# Substitutions in a minibinder against anaphase-promoting complex subunit 2

The target was anaphase-promoting complex subunit 2 from Mesangiospermae.

Target sequence: MIDSSKTSVYGGSCEELLVGDEEGERCVASIEDQIRIEMTIYEKFIMGMLTNFGSMALDRIHNTLKMFCVADPTYDKSLQQLQSFLSGLVSEEKLELRDGMYFLKK

Starting minibinder: SNLDGFANLSDEEIEYYLNMASLFLSRKEKKDVKEYSEYDIFFLFAMNKFLRRARRYIKKNGMKESFLKRVKSLMKISDKLIKKLKAAQ

Modelled complex:
């Protein structure tokens, strides 16, 4: 089941995506793709934190990302940016927010 | 700078993150590396990088020797698991 059409999770550093196919050479589109990939990495990290440690408050998630996500990519989001991102995950029913604590949603 | 996450950390904050690393690594040591989730793999590599940065920060700032010993012990575990994970590919 290794070669299914799913993307490789640990195929080296973080550069598994093909960027060579340029059509309509728009730096803006490339930048947006990089941002989306970056946020997917943070989502995976956040889900893993909550899976392994249960629940965490906004400040703790933020500081843990700052502590562990220091290269490729470096976590450089503000607390407000993180809160907006977490609110999106709550809206998607991936997380639940109760009394200032984020939980994985079943 | 490469120390932004460590700036002005109290002993309690460093202990919190070492406890987090210890709990994670302890749980993953008991689990077959073939069963690691995508999140487990991200955490393992991130934890390994964190431990190396923590060792440098603790040395540079002359913090407790117990923290340094603890970081070194956790680094050995984390390195072993990464080696096993790569061998299982």
């Amino acid at each position: 089941m290794i070669d299914s059409s799913k993307t490789s999770v640990y195929g080296g550093s973080c550069e598994e995506l093909l960027v060579g196919d340029e059509e309509g050479e728009r730096c803006v589109a490339s930048i947006e793709d990089q941002i989306r990939i970056e946020m997917t990495i943070y989502e995976k990290f956040i889900m893993g934190m909550l899976t392994n440690f249960g629940s965490m408050a906004l400040d703790r998630i933020h500081n843990t990302l700052k502590m562990f996500c220091v290269a490729d990519p470096t976590y450089d989001k503000s607390l407000q940016q993180l809160q907006s991102f977490l609110s999106g995950l709550v809206s998607e029913e991936k997380l639940e927010l109760r009394d200032g604590m984020y939980f994985l949603k079943k | 700078s490469n120390l932004d996450g460590f700036a002005n950390l109290s002993d309690e904050e460093i202990e919190y993150y070492l406890n987090m690393a210890s709990l994670f690594l302890s749980r993953k040591e008991k689990k077959d590396v073939k069963e690691y989730s995508e999140y487990d793999i991200f955490f393992l590599f991130a934890m390994n990088k964190f431990l190396r940065r923590a060792r440098r920060y603790i040395k540079k700032n002359g913090m407790k020797e117990s923290f340094l010993k603890r970081v070194k012990s956790l680094m050995k575990i984390s390195d072993k698991l990464i080696k096993k994970l790569k061998a299982a590919q």

Every structure and outcome described here came from computational prediction, and none was measured in an experiment.

## Trial 1: Phe50 to Gln

Phe50, on the binder's second helix, lay against the target's Met67 and Phe68. Changing it to Gln was predicted to weaken binding. The glutamine hydrogen-bonded to the Phe68 backbone and reached target Val70, but left Met67, and polar links to target Arg60 disappeared elsewhere. The new hydrogen bond probably could not repay the loss of a ring on this greasy patch.

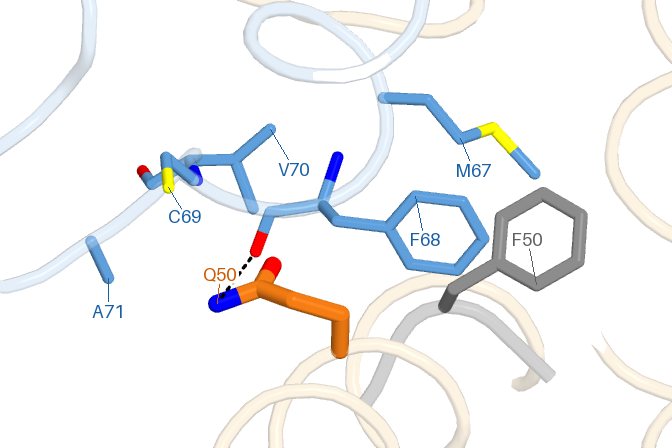
Phe50 to Gln beside target Met67, Phe68 and Val70, with the old side chain gray, the new one orange and target residues blue. The close-ups each come from a single predicted structure, whose polar contacts are dashed; the text counts only contacts that most of the models share.

## Trial 2: Asp4 to Ala and Phe42 to Tyr

The binder's loop residue Asp4 had no lasting target contact, while Phe42 on helix 2 leaned on target Lys44. Predicted binding was essentially unchanged by the pair. The tyrosine met target Phe45 instead, and binder Phe43 lost target Met49, which suggests a reshuffling of contacts with little net effect.

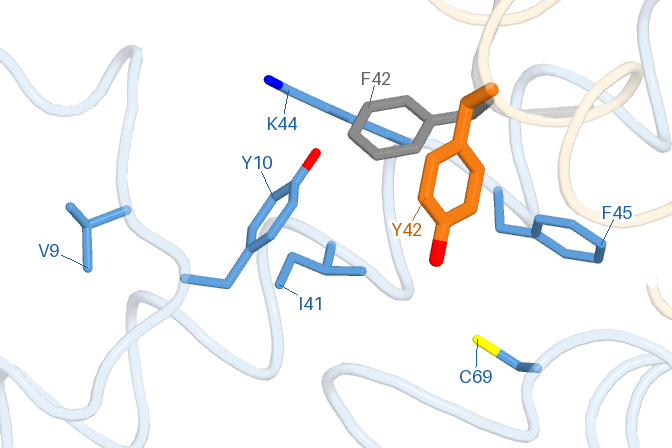
Phe42 to Tyr, with target Ile41, Lys44 and Phe45.

## Trial 3: Tyr17 to Val and Gln89 to Gly

Tyr17, on the binder's first helix, hydrogen-bonded to target Arg60 and covered Thr64, Met67 and Phe68. The binder's terminal Gln89 had no regular partner on the target. This variant underperformed badly in silico. Valine kept only Met67 and Phe68, while binder Phe6 lost Met67 and binder Glu13 lost its salt bridge to Arg60. A β-branched residue may have sat poorly in this helix, though the two substitutions were not separated.

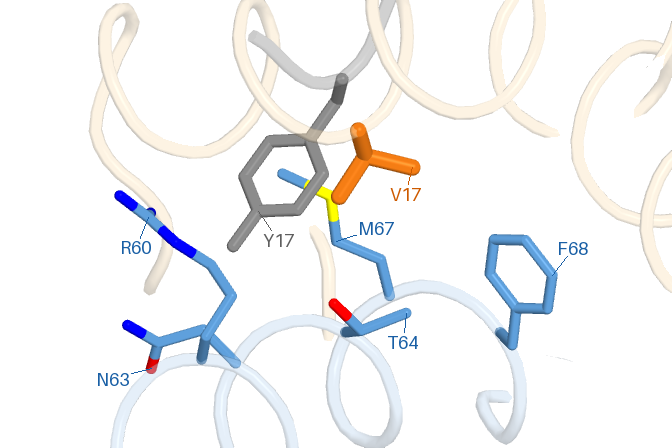
Tyr17 to Val, facing target Arg60, Thr64, Met67 and Phe68.

## Trial 4: Arg27 to Lys and Ala46 to Phe

In the binder, Arg27 on helix 1 made no stable target contact, and Ala46 on helix 2 touched only target Phe45. Together the substitutions were predicted to strengthen binding, and both entered the working design.

The new ring spanned target Ile41, Phe45 and Cys69, and the lysine hydrogen-bonded to the backbone of target Asn52. Covering hydrophobic surface beyond alanine's reach is an attractive explanation, but either substitution could have supplied the gain.

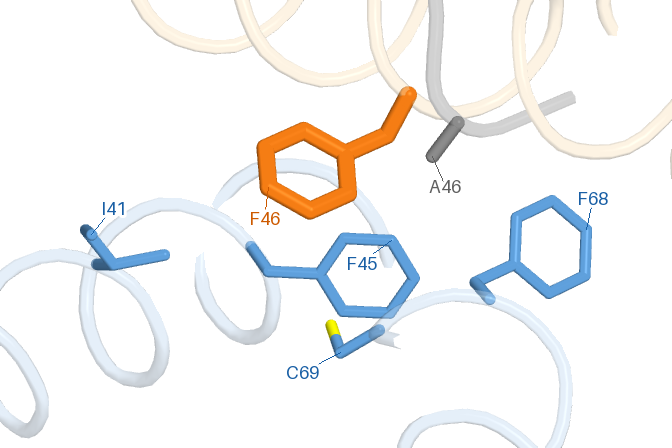
Ala46 to Phe among target Ile41, Phe45, Phe68 and Cys69.

## Trial 5: Tyr17 to Ser and Phe42 to Val

Binder Tyr17 now hydrogen-bonded to the backbone of target Asn63 in addition to its earlier contacts, and binder Phe42 lay across target Ile41, Lys44 and Phe45. With both rings removed, the variant performed about like the working design in silico. Serine merely grazed Met67 and Phe68, valine retained Lys44 and Phe45, and binder Phe43 gained target Phe68. The contacts do not explain why this pair was tolerated when the one containing Val17, in a different background, was not.

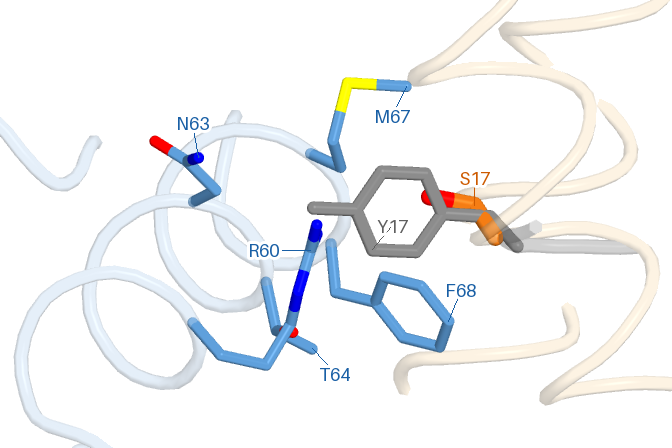
Tyr17 to Ser, with target Arg60, Asn63, Met67 and Phe68.

## Trial 6: Leu3 to Thr and Phe50 to Gln

Leu3, in the binder's opening loop, had no consistent contact, whereas Phe50 still rested on target Met67 and Phe68. The variant was predicted to bind far worse. Glutamine again found the Phe68 backbone and gave up Met67, and the threonine brushed target Thr74. The binder shifted, losing salt bridges to target Arg60 and Lys44. Taken with trial 1, this suggests that the Phe50 ring helped seat the binder.

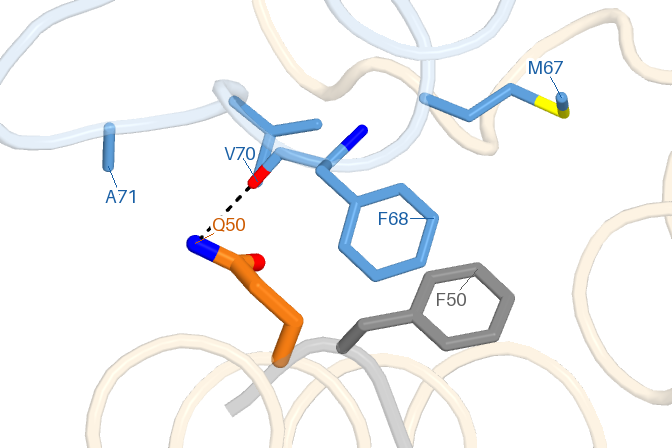
Phe50 to Gln near target Met67, Phe68 and Val70.

## Trial 7: Lys28 to Asn

Lys28, on binder helix 1, hydrogen-bonded to target Asn52. The asparagine variant outperformed the working design in silico and took its place. The bond to Asn52 remained, while binder Lys27 gained a hydrogen bond to the backbone of target Thr51, and binder Phe24 and Glu38 settled against target Phe53 and Lys44, respectively. Binder Met20 lost target Phe68. A shorter, neutral amide may have let the neighbouring residues fit more closely.

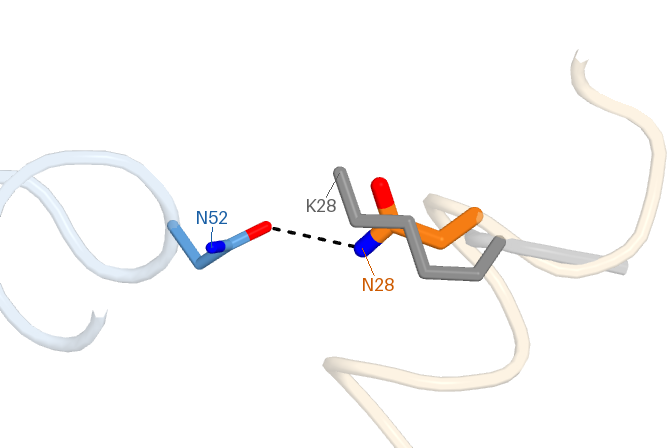
Lys28 to Asn opposite target Asn52.

## Trial 8: Leu23 to Glu and Lys80 to Arg

Leu23 on binder helix 1 touched target Phe53, and Lys80 on binder helix 3 lay outside the interface. The substitutions made little difference to predicted binding. Glutamate still contacted Phe53, perhaps through its methylene groups, although binder Phe24 no longer did.

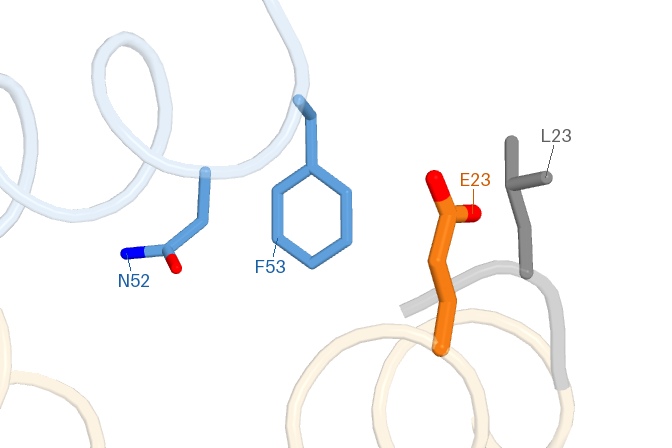
Leu23 to Glu beside target Asn52 and Phe53.

## Trial 9: Tyr39 to Trp

On binder helix 2, Tyr39 sat against target Lys44 and Met47. Tryptophan was predicted to weaken binding. It kept both partners and added target Gly48, and binder Phe42 regained target Phe45, so the contacts alone do not account for the decline. The larger indole may have been awkward to accommodate against the target helix.

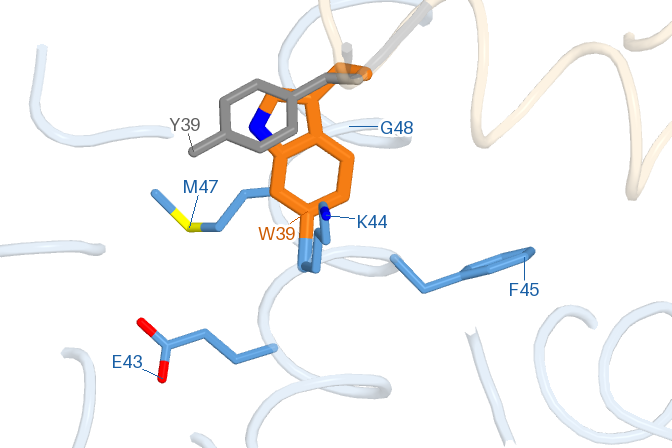
Tyr39 to Trp near target Lys44, Met47 and Gly48, with the old binder superimposed on the new pose.

## Trial 10: Tyr16 to Glu and Asp40 to Asn

Tyr16 on binder helix 1 lay along target Arg60 and hydrogen-bonded to it, while Asp40 on binder helix 2 hydrogen-bonded to target Asn52. In silico, the pair came out roughly level with the working design. Glutamate formed a salt bridge with Arg60, and asparagine preserved the Asn52 bond. Binder Tyr17 traded its Arg60 bond for one to the target's Asn63 backbone, and binder Lys27 released target Thr51. These polar exchanges plausibly cancelled out.

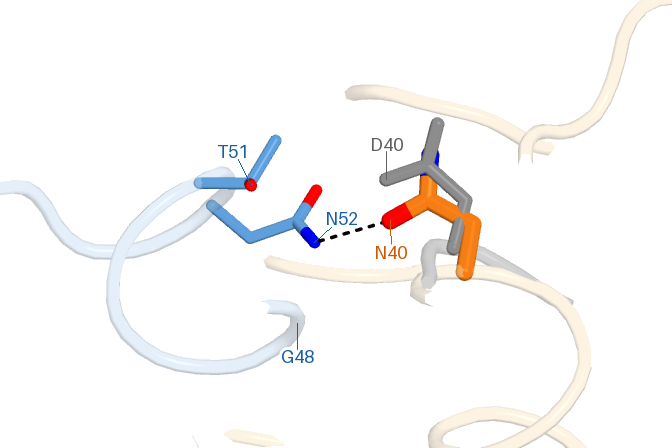
Asp40 to Asn, with target Gly48, Thr51 and Asn52.

## Trial 11: Leu9 to Ile and Lys27 to Ile

The binder's loop residue Leu9 touched target Met67, and its Lys27 bonded to the backbone of target Thr51. Predicted binding hardly moved. Ile9 kept Met67, whereas Ile27 only skimmed target Asn52, so the lysine's backbone hydrogen bond appeared dispensable here.

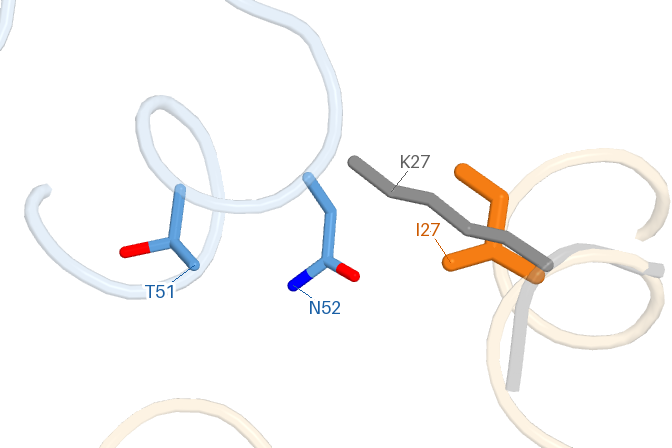
Lys27 to Ile beside target Thr51 and Asn52.

## Trial 12: Tyr39 to Arg

Binder Tyr39, still against target Lys44 and Met47, became arginine. A large loss of binding was predicted. Arginine held only Met47, binder Glu38 no longer nestled against Lys44, and binder Phe43 lost target Phe68. A positive charge placed next to Lys44 probably repelled it and disturbed the surrounding fit.

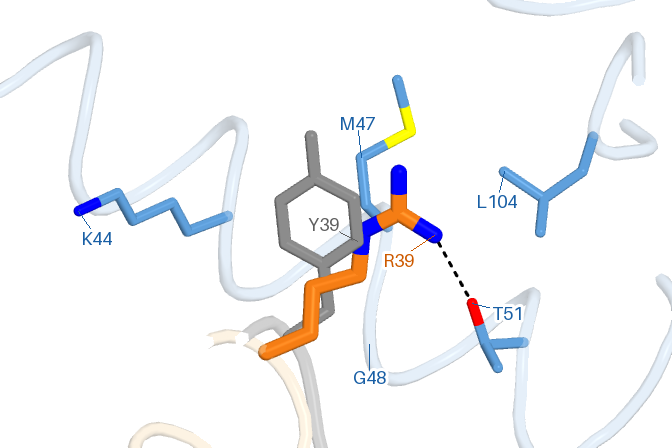
Tyr39 to Arg among target Lys44, Met47, Gly48 and Thr51.

## Trial 13: Tyr16 to Glu

Binder Tyr16, a partner of target Arg60, was now replaced on its own. The variant was predicted to bind about as well as the working design. The salt bridge to Arg60 formed again, while binder Tyr17 lost its Arg60 hydrogen bond and its contact with target Thr64. The glutamate seemed to gain at its neighbour's expense.

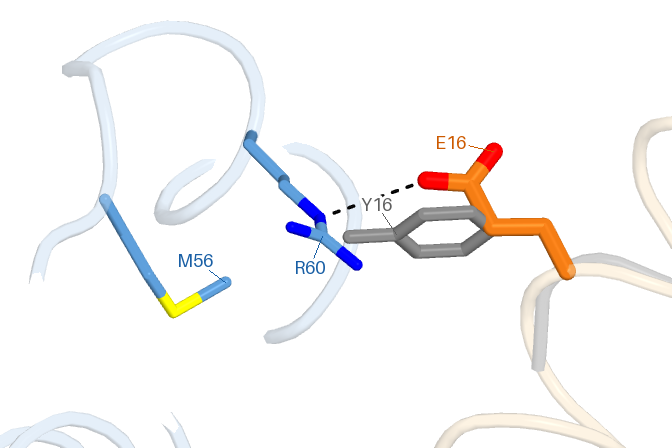
Tyr16 to Glu, with target Met56 and Arg60.

## Trial 14: Tyr17 to Asp and Phe50 to Trp

The binder's Tyr17 and Phe50 shared target Met67 and Phe68, with Tyr17 also engaging Arg60 and Thr64. Replacing both made the design underperform severely in silico. The binder could not be placed reliably, leaving no new contacts to interpret. A carboxylate beside hydrophobic surface, an oversized ring, or both could have been responsible.

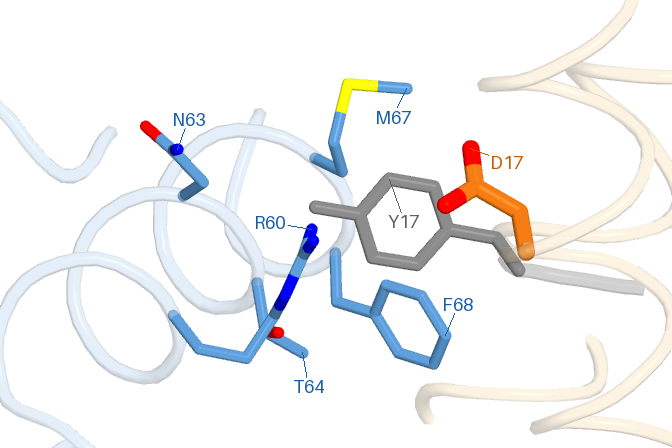
Tyr17 to Asp near target Arg60, Thr64, Met67 and Phe68, with the variant overlaid on the earlier design's pose.

## Trial 15: Tyr16 to Glu and Met20 to Thr

Binder Tyr16 engaged target Arg60, and Met20, a helical turn along, contacted target Phe53 and Thr64. This combination was predicted to bind much worse. Glu16 made its usual salt bridge, and Thr20 kept Phe53 and hydrogen-bonded to Arg60, but neither it nor binder Tyr17 reached Thr64. Because Tyr16 to Glu alone had been neutral, the threonine was the likely cause, at least in this pairing. It was probably too short and polar to stand in for methionine.

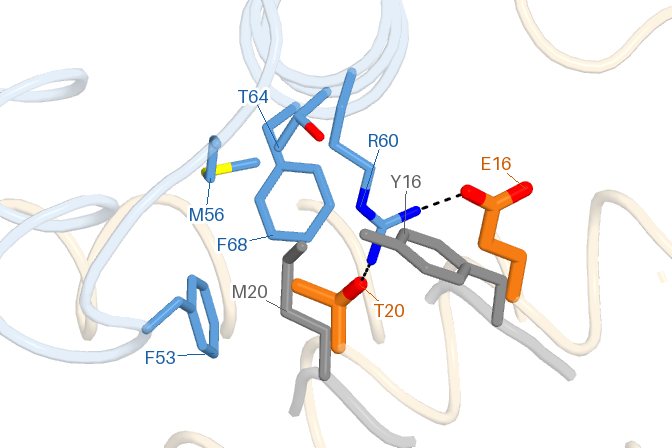
Met20 to Thr and Tyr16 to Glu, facing target Phe53, Arg60 and Thr64.

## Trial 16: Phe42 to Tyr and Leu85 to Val

Binder Phe42 rested on target Ile41 and Lys44, while Leu85 on binder helix 3 made no persistent target contact. The pair underperformed in silico. Tyrosine kept the same partners, and target Phe68 exchanged binder Phe43 for binder Met20. The cause was unclear: Tyr42 had been tolerated in trial 2, so the changed background or an effect of valine on the binder's fold may have mattered.

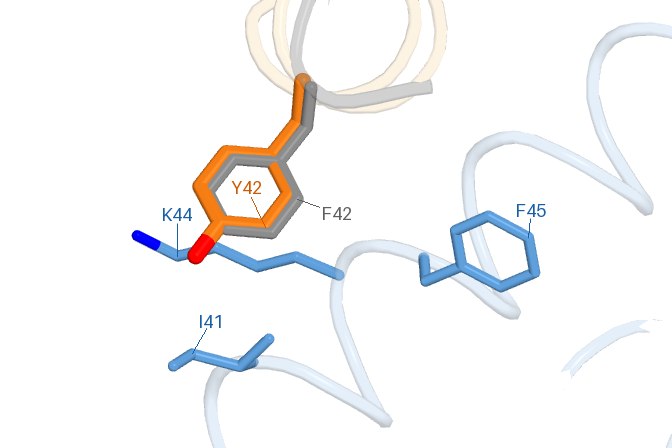
Phe42 to Tyr beside target Ile41, Lys44 and Phe45.

## Trial 17: Asp40 to Asn

Binder Asp40, hydrogen-bonded to target Asn52, was changed by itself. The substitution was neutral for predicted binding. The amide kept that bond, although binder Lys27 lost its link to target Thr51. Evidently the Asn52 interaction did not need a negative charge.

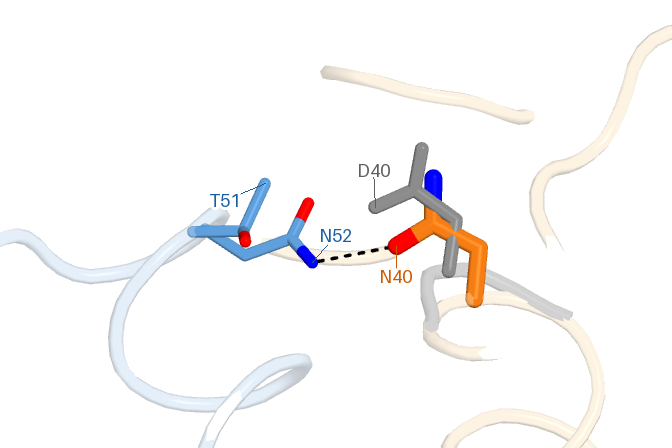
Asp40 to Asn next to target Thr51 and Asn52.

## Trial 18: Asn28 to Thr

Binder Asn28 also hydrogen-bonded to target Asn52. Threonine in its place was predicted to weaken binding sharply. It found no stable partner, and the bonds from binder Asp40 to Asn52 and from binder Lys27 to target Thr51 vanished too. Lysine and asparagine had both reached Asn52, so the shorter, branched threonine probably fell short and loosened the whole polar cluster.

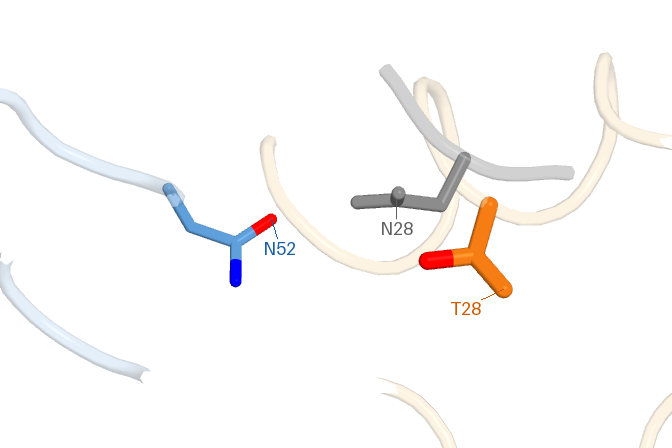
Asn28 to Thr opposite target Asn52.

## Trial 19: Tyr39 to Asn

The ring of binder Tyr39, lying on target Lys44 and Met47, gave way to a small amide. The variant roughly matched the working design in silico. Asparagine touched only Met47, just as arginine had. This suggests that the earlier penalties at this position came from added charge or bulk more than from losing tyrosine.

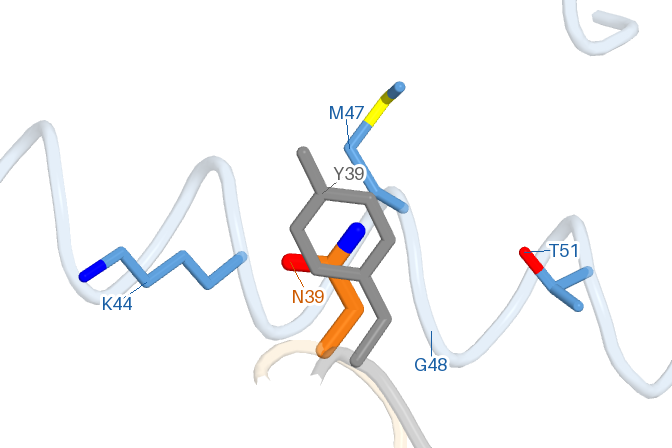
Tyr39 to Asn among target Lys44, Met47, Gly48 and Thr51.

## The final design: Arg27 to Lys, Lys28 to Asn and Ala46 to Phe

The best design was the one reached in trial 7, which carried both substitutions from trial 4. It was predicted to bind far better than the starting minibinder, and its interface was modelled with confidence.

Final sequence: SNLDGFANLSDEEIEYYLNMASLFLSKNEKKDVKEYSEYDIFFLFFMNKFLRRARRYIKKNGMKESFLKRVKSLMKISDKLIKKLKAAQ

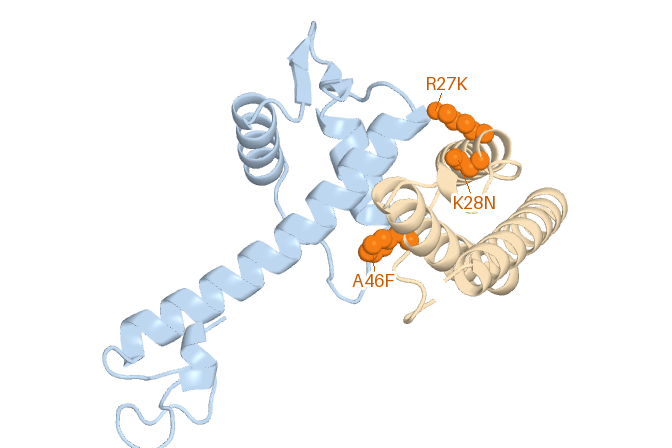
The whole final complex, with the target pale blue, the binder pale orange and the side chains that differ from the start as orange spheres.

## What the target wanted from a binder

The predictions favored hydrophobic coverage of the target's Ile41, Phe45, Phe53, Met67 and Phe68. The binder supplied much of it with Phe43, Phe46, Met47 and Phe50 on helix 2, and with Tyr17, Met20 and Phe24 on helix 1. The case was strongest for phenylalanine at 50 and a long nonpolar side chain at 20. Phe46 arrived in a favorable pair but was never tested alone, and binder positions 24, 43 and 47 were never varied.

Beside that surface, the predictions favored hydrogen bonds to target Asn52. Asparagine at binder position 28 gave the only gain traceable to a single substitution, while either Asp or Asn served at 40. Binder positions 9, 16, 23 and 27 tolerated the alternatives tried, and a new salt bridge to target Arg60 brought no predicted benefit.

The binder substitutions to avoid, on these predictions, were Gln at 50, Thr at 28, Arg or Trp at 39, and probably Thr at 20. Val and Asp at 17 were suspect, although each came with a second substitution and a pair containing Ser17 was tolerated. Extra contacts alone did not ensure better predicted binding, as Trp39 showed: size and charge also seemed to have to suit the local surface.